An aspartate in a loop just past a helix lies at the centre of the site, where two arginines of the starting antibody meet it. The target is killer cell lectin-like receptor subfamily G member 1 from Archelosauria, possibly a single domain of it, and the binder is an antibody Fv.

Target sequence: MGYDGRCYYFSNGTRNWNESLEFCSSLDASLVIIKTKSDLEIINRYKEHFYYWIGLAKGAEGWRWVDGSPFTNDIITLENEAPNLNCGYLNTEKIVTIACESLRRWICIRDVNPTFGPSRAAS

Starting design: VH: QVQLQQSGPELVRPGVSVKISCKGSGYNFIYYPIHWVKQSHAESLEWIGVILPINLETNYNQKFKDKATMTVDISSSTAYLELARLTSEDSAIYYCARRTVIHPSMAYWGQGTLVTVSS VL: DIVMTQTPKFLLVSAGDKVTITCKASQSVSNSLTWYQQKPGQSPKLLIYYASNRHAGVPDRFTGSGYGTDFTFTISTVQAEDLAVYFCQQNYSDTRTFGGGTKVEIK

Modelled complex:
């Protein structure tokens, strides 16, 4: 799925957070990053009622997106923080923290027009 | 530990083809695109292309589209670069490289394969 | 193709000096800009990804900044082992392109 020079992949299957990241890597993509309201609007249009892994995890320096940028509550908020809940998924309105071993659908993003077939990447 | 081990140097005459190998180990080969990079001299790096082992799709730099062919053998975790109809302009070091799981920058590089085309 | 113009081509510096290398893209590459180091006889080594993030194990003296078309790479206090050629590379477009390299030599 392409929009604004970005291509999104919404999984039909489930994996843990690390396996989802590896799947995105296999397509030369990454787990999705939400930096603007436009990013969120695009995602909400296509995710329907399912909950998806996004590229947000807690490390030694706190919550960071997979591109290294720090998480802020400007666009969307975190919910349910607790020890050992180190990965984020997107629900209807918020990012919810959960154990990274949990199984969820995931969203990959890659820049520019893709040359890859989305149906081949579906799992 | 991730390793990319390339085949040894090639000394060839103009007009022949050469096939360079890049064997990946220490990781699940299917999950990581393999890039190929040409280095003609110390200050010249050129991206040749990328191949995705998961679905065998390729993306070539247009400059190399008629020169290079990228393939993989998933069962041996090996990527290949074939260079056709060699000329002296093809003399270079050729690298394979792969990204990390989290970002697309090439964090792991093979040792390079020197190709020398002598007249 | 996105042309990456890297300056300067060559630097001769003393240990302890600050090194600044710039990379200018012919069109926006967002933050999809990488810096590599290549020491003599070695393969390129990743230093900075996404314009400003240090790869694991990269010393603090190496920093990157920028967004869009103008990017800067800095070695705050250069050391003898930093003798290398430094390359920028954009990873925004389908065809990746490198800058022309900057050779850094230490007096």

Every structure and every change in binding described here comes from computation, not experiment. Binder residues carry the prefix H: (heavy chain) or L: (light chain), target residues carry none, and numbering is sequential along each chain. Each candidate is built on and compared with the parent, the best design so far.

At the start, the central aspartate, Asp28, forms salt bridges with H:Arg99 and L:Arg96. The heavy chain covers the preceding helix, from Leu21 to Leu27, while the light chain reaches Asp67, Arg110 and Asp111.

For H:Arg99Lys/L:Tyr92Ser, the prediction is that binding is sharply down. In the parent, H:Arg99 of CDR-H3 pairs with Asp28, packs against Ser25, and hydrogen-bonds to Ser25 and the Ala29 backbone. L:Tyr92 of CDR-L3 rests against Asp111. The candidate cannot be placed reliably on the target. Lysine keeps the charge but lacks arginine's spread of hydrogen-bond donors, and serine removes a ring, so either replacement could be responsible.

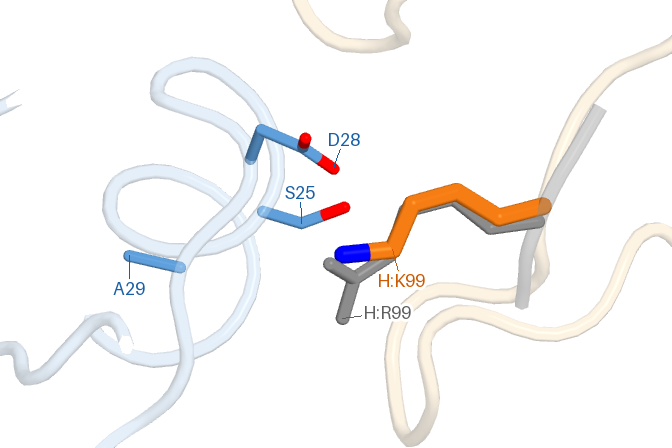
H:Arg99Lys near Ser25, Asp28 and Ala29, with the old side chain in gray, the new one in orange and target residues in blue. In every panel, a dashed line is a polar contact in that particular model; the text follows the consensus of the predictions, so the two can differ.

The modelled interface after H:Pro33Leu/H:Val101Ile is plausibly far less stable. H:Pro33 in CDR-H1 normally lies against Asp28, and H:Val101 in CDR-H3 against Leu21 and Glu22. No dependable binding geometry emerges for the candidate. Both replacements add hydrophobic bulk where the chains already touch, which suggests crowding, although their effects cannot be separated.

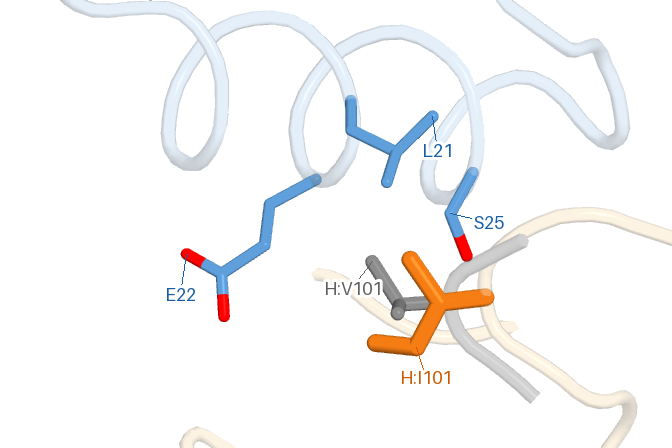
H:Val101Ile, overlaid on the parent's pose, with Leu21, Glu22 and Ser25.

H:Ala107Gly merits attention because it is predicted to impair binding severely. H:Ala107, at the base of CDR-H3, makes no consistent contact with the target, yet the candidate's placement becomes uncertain. The contacts do not explain this. Glycine may loosen the loop that presents H:Arg99 and H:Val101.

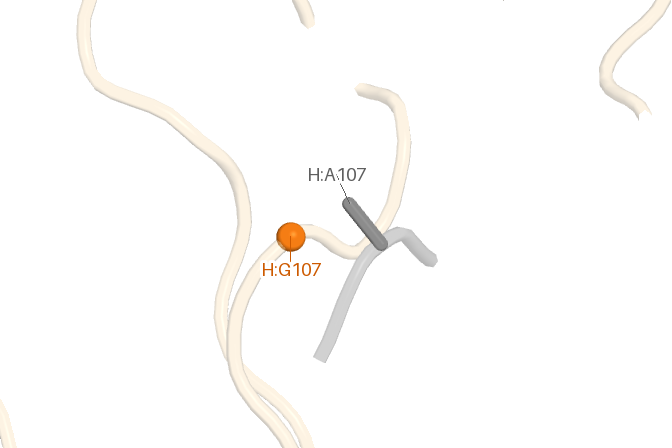
H:Ala107Gly, with no target residue close enough to be drawn.

With H:Pro33Trp introduced, the predicted affinity falls steeply. The small proline ring that sits against Asp28 becomes the largest side chain of all, and the complex no longer has a well-defined arrangement. An indole may not fit beside the salt bridges to Asp28, and the backbone also loses proline's restraint.

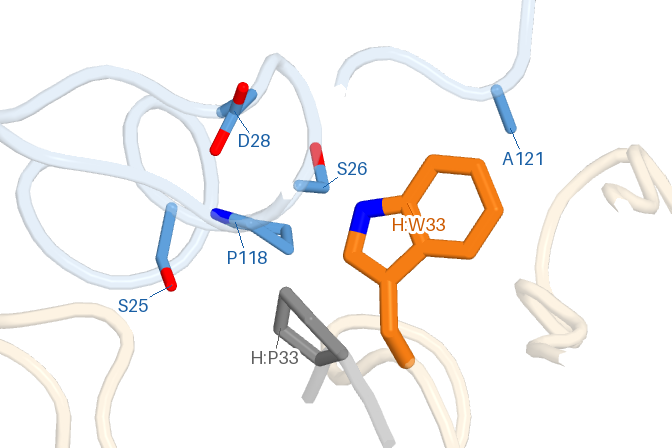
H:Pro33Trp with Ser25, Ser26, Asp28, Pro118 and Ala121.

The H:Pro33Arg variant shows greatly reduced binding in the model. A positive charge might seem a natural partner for Asp28, but proline's packing contact gives way to no trustworthy pose. Since two arginines already serve that carboxylate, the position probably values proline's compact shape over an added charge.

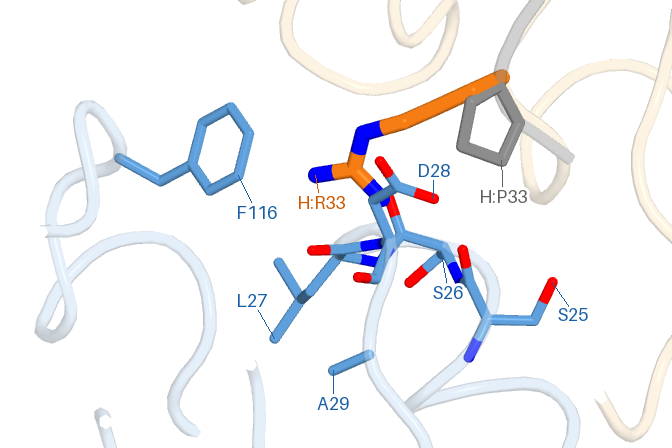
H:Pro33Arg, overlaid on the parent's pose, with Ser25 to Ala29 and Phe116.

The computed call for L:Tyr92Lys is that binding is up. Tyrosine only packs against Asp111, whereas lysine keeps that packing and adds a salt bridge. Its long chain and terminal amine appear well matched to this acidic residue. The gain comes despite the loss of the salt bridge between H:Glu57 and Arg120, and the candidate becomes the parent.

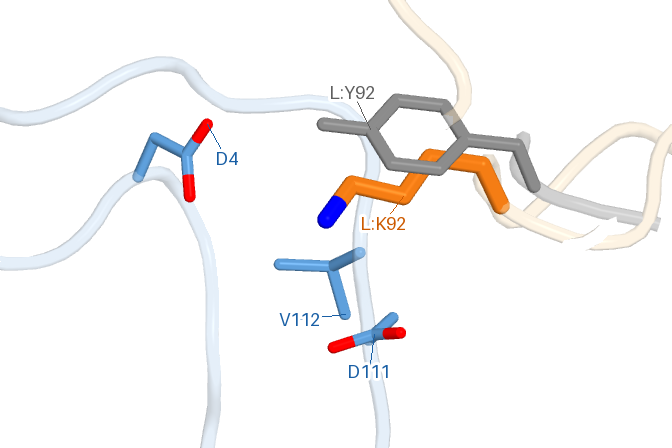
L:Tyr92Lys with Asp4, Asp111 and Val112.

After H:Pro33Ile/L:Asn53Thr, the predicted interface is plausibly much less stable. The parent has H:Pro33 against Asp28 and a hydrogen bond from L:Asn53, in CDR-L2, to the Asp67 backbone. Neither contact can be followed in the candidate, whose orientation is unresolved. Threonine may be too short for that bond, but the earlier results make the loss of proline an equally credible cause.

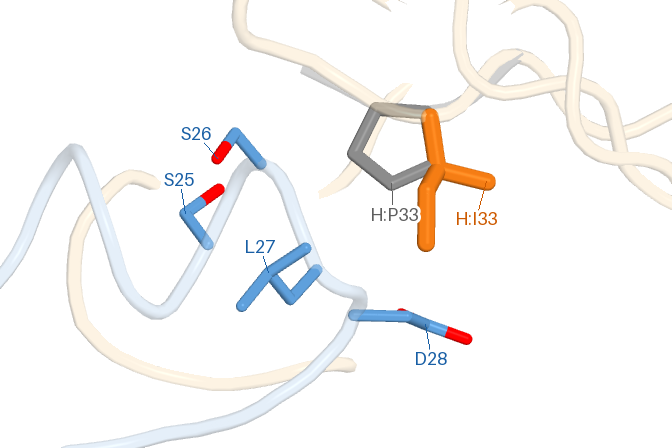
H:Pro33Ile, overlaid on the parent's pose, with Ser25, Ser26, Leu27 and Asp28.

H:Leu52Tyr/L:Ser93Gly is of interest because it weakens predicted binding. In CDR-H2, H:Leu52 packs on Leu27, and tyrosine extends this to Asp28 while hydrogen-bonding to Arg110. In CDR-L3, serine grazes Val112, whereas glycine brushes Asp28, Arg110, Asp111 and Asn113.

Packing also appears between H:Tyr32 and Glu22, H:Pro33 and Ser26, and L:Asp94 and Asp28. However, the hydrogen bonds from H:Arg99 to Ser25 and from L:Asn31 to Asp67 disappear, as does the packing of L:Asp94 on Val112. The interface seems to shift, trading established contacts for less useful ones.

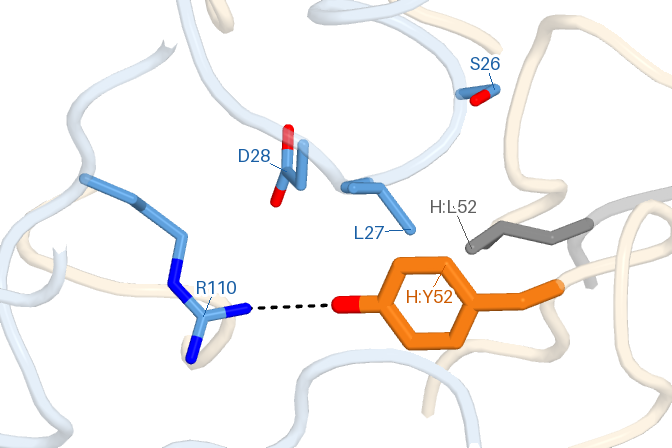
H:Leu52Tyr with Ser26, Leu27, Asp28 and Arg110.

With H:Asn55Asp/L:Tyr50Ser in place, the expected affinity drops sharply. H:Asn55 in CDR-H2 only skims Leu27, and aspartate makes no lasting contact. In CDR-L2, L:Tyr50 packs against Asp67, which serine scarcely reaches. H:Arg99 also loses its hydrogen bond to Ser25. Removal of the aromatic surface is a likely contributor, although the new negative charge may matter too.

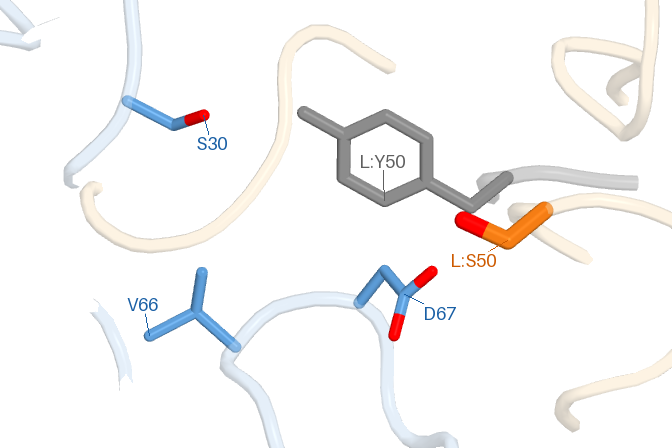
L:Tyr50Ser with Ser30, Val66 and Asp67.

The L:Tyr50Val/L:Asn53Asp variant shows far weaker predicted binding. Both parent residues address Asp67, one by packing and the other by a hydrogen bond to its backbone, and the candidate finds no convincing position on the target. Valine offers less reach than tyrosine, while aspartate gives up the amide donor and brings a like charge near Asp67. Either could undermine this edge of the interface.

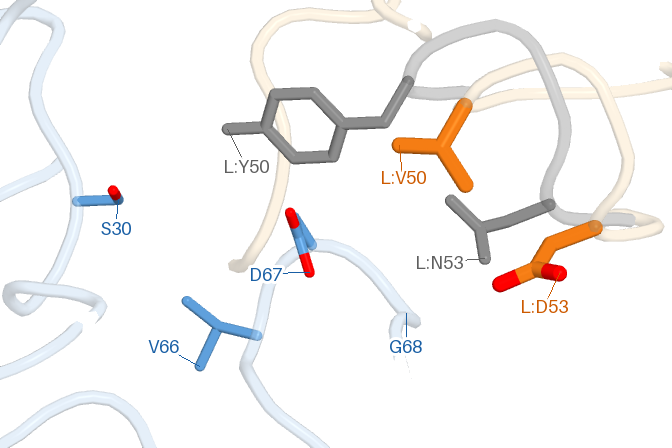
L:Asn53Asp and L:Tyr50Val with Ser30, Val66, Asp67 and Gly68.

For H:Pro104Arg, the model's verdict is that binding is up. This CDR-H3 proline makes only glancing contact with Asp28, whereas arginine forms a salt bridge to it. L:Asp94 also regains the salt bridge to Arg110 that it had in the starting design. Asp28 can therefore accept a third arginine, apparently when it arrives from a position with room for a long side chain. The new parent carries both H:Pro104Arg and L:Tyr92Lys.

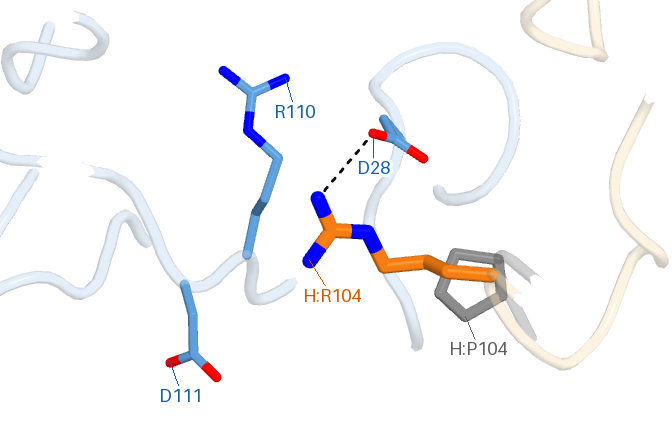
H:Pro104Arg with Asp28, Arg110 and Asp111.

The computed interface after H:Arg99Leu is plausibly far less stable. Leucine can supply neither the salt bridge to Asp28 nor the hydrogen bonds to Ser25 and Ala29, and the binder's position becomes indeterminate. This single replacement indicates that H:Arg99 is needed even with H:Arg104 present.

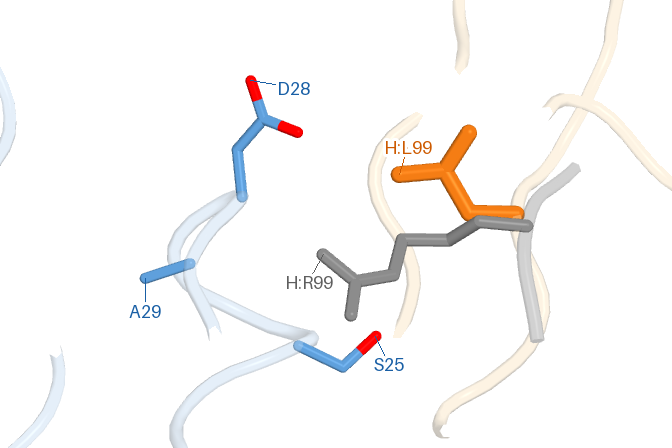
H:Arg99Leu with Ser25, Asp28 and Ala29.

H:Arg99Glu/H:Thr100Lys deserves a look because it is predicted to damage binding badly. The parent's H:Arg99 ties together Ser25, Asp28 and Ala29, while its neighbour H:Thr100 hardly meets Ser25. The candidate yields no reliable complex. Glutamate probably repels Asp28, and a lysine one position along does not rescue binding.

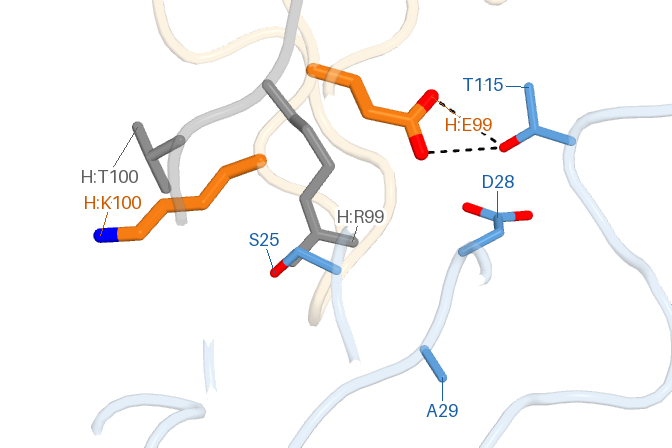
H:Arg99Glu and H:Thr100Lys with Ser25, Asp28, Ala29 and Thr115.

Once H:Pro33Arg/L:Asp94Leu is introduced, the modelled affinity falls a long way. The pair removes the proline against Asp28 and the CDR-L3 carboxylate that pairs with Arg110, leaving the binding mode undefined. H:Pro33Arg alone is similarly harmful in an earlier parent, so the result says little about L:Asp94.

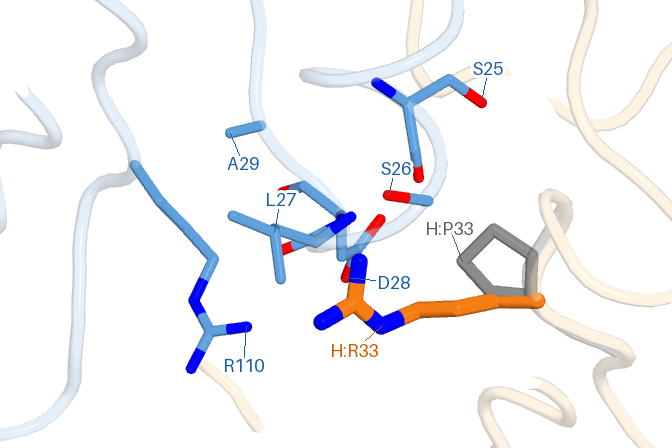
H:Pro33Arg, overlaid on the parent's pose, with Ser25 to Ala29 and Arg110.

The H:Pro33Asn/H:Thr100His variant shows reduced predicted binding. Asparagine keeps proline's packing on Asp28 and adds a hydrogen bond to it, while histidine, like threonine, only brushes Ser25. H:Tyr31 gains packing on Ser26, and H:Tyr32 both packs against and hydrogen-bonds to Glu22, but H:Arg99 loses its hydrogen bond to Ser25. The loss in binding is milder than with the larger residues at H:33, consistent with limited space there, although the histidine's share is unknown.

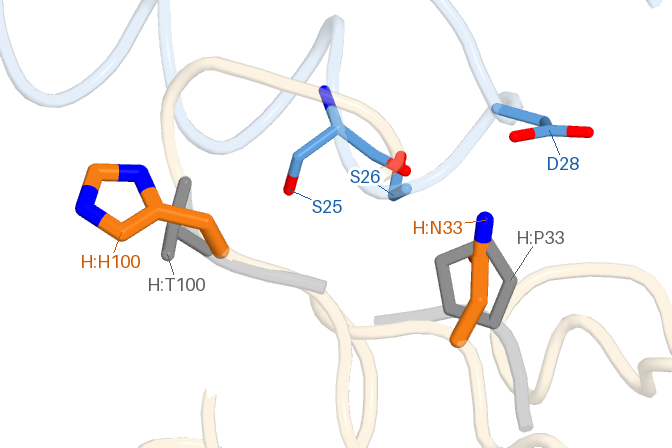
H:Pro33Asn and H:Thr100His with Ser25, Ser26 and Asp28.

The prediction for H:Thr58Asn/L:Ser93Gly is that binding is up. Neither parent residue contacts the target consistently. Asparagine, in CDR-H2, now grazes Arg120, and glycine lies lightly against Asp111, Val112 and Asn113. Next door, L:Asp94 exchanges its salt bridge to Arg110 for a hydrogen bond to the Asn113 backbone.

Glycine may let CDR-L3 settle differently, but these slight contacts do not fully explain the gain. L:Ser93Gly also features in a weaker candidate, alongside H:Leu52Tyr, and neither replacement is tested alone. Both are carried forward.

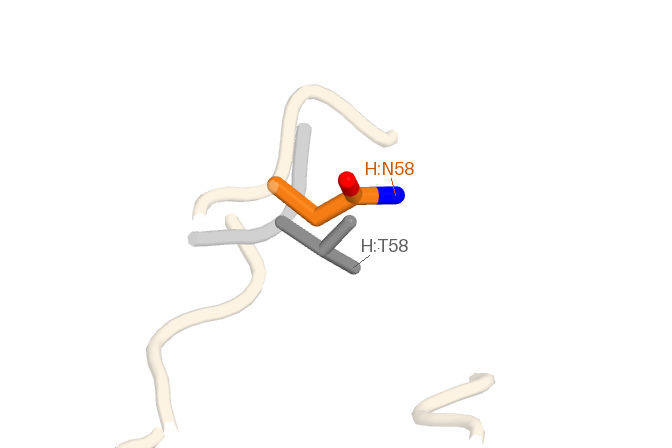
H:Thr58Asn, with no target residue near enough to be drawn.

The best design overall carries H:Thr58Asn/H:Pro104Arg/L:Tyr92Lys/L:Ser93Gly. It is predicted to bind far better than the starting design, and its interface is modelled with confidence.

Final design: VH: QVQLQQSGPELVRPGVSVKISCKGSGYNFIYYPIHWVKQSHAESLEWIGVILPINLENNYNQKFKDKATMTVDISSSTAYLELARLTSEDSAIYYCARRTVIHRSMAYWGQGTLVTVSS VL: DIVMTQTPKFLLVSAGDKVTITCKASQSVSNSLTWYQQKPGQSPKLLIYYASNRHAGVPDRFTGSGYGTDFTFTISTVQAEDLAVYFCQQNKGDTRTFGGGTKVEIK

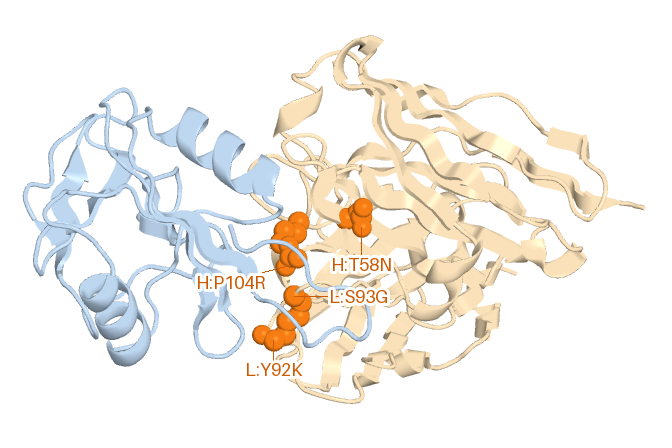
The whole final complex, with the target in pale blue, the binder in pale orange and the side chains that differ from the start as orange spheres.

The predictions favor a binder organized around Asp28, with arginines at H:99, H:104 and L:96 and a compact proline at H:33. H:Arg99 also bonds to Ser25 and the Ala29 backbone, and H:Arg104 to the Asp28 backbone. A lysine at L:92 suits Asp111. The basic residues call for acids, and in the final model H:Glu57 pairs with Arg110 and Arg120, while L:Asp94 pairs with Arg120 and contacts Val112 and Asn113.

Along the helix, the favored design uses H:Tyr31 for packing and hydrogen bonds, including one to nearby Arg15, and aliphatic side chains at H:52, H:54 and H:101. At the other edge, H:Ile102 packs on Val66, L:Tyr50 lays its ring against Asp67, and the amides of L:Asn31 and L:Asn53 hydrogen-bond to that residue. Several of these positions are never varied alone, so their roles rest largely on the modelled contacts.

The predictions most clearly disfavor removing H:Arg99, enlarging H:Pro33 and placing glycine at H:107. Paired replacements also argue against shrinking L:Tyr50 or putting an acid beside Asp67. Added charge is favored where it reaches an opposite charge from a lightly engaged position, whereas new contacts that come at the expense of existing hydrogen bonds are not.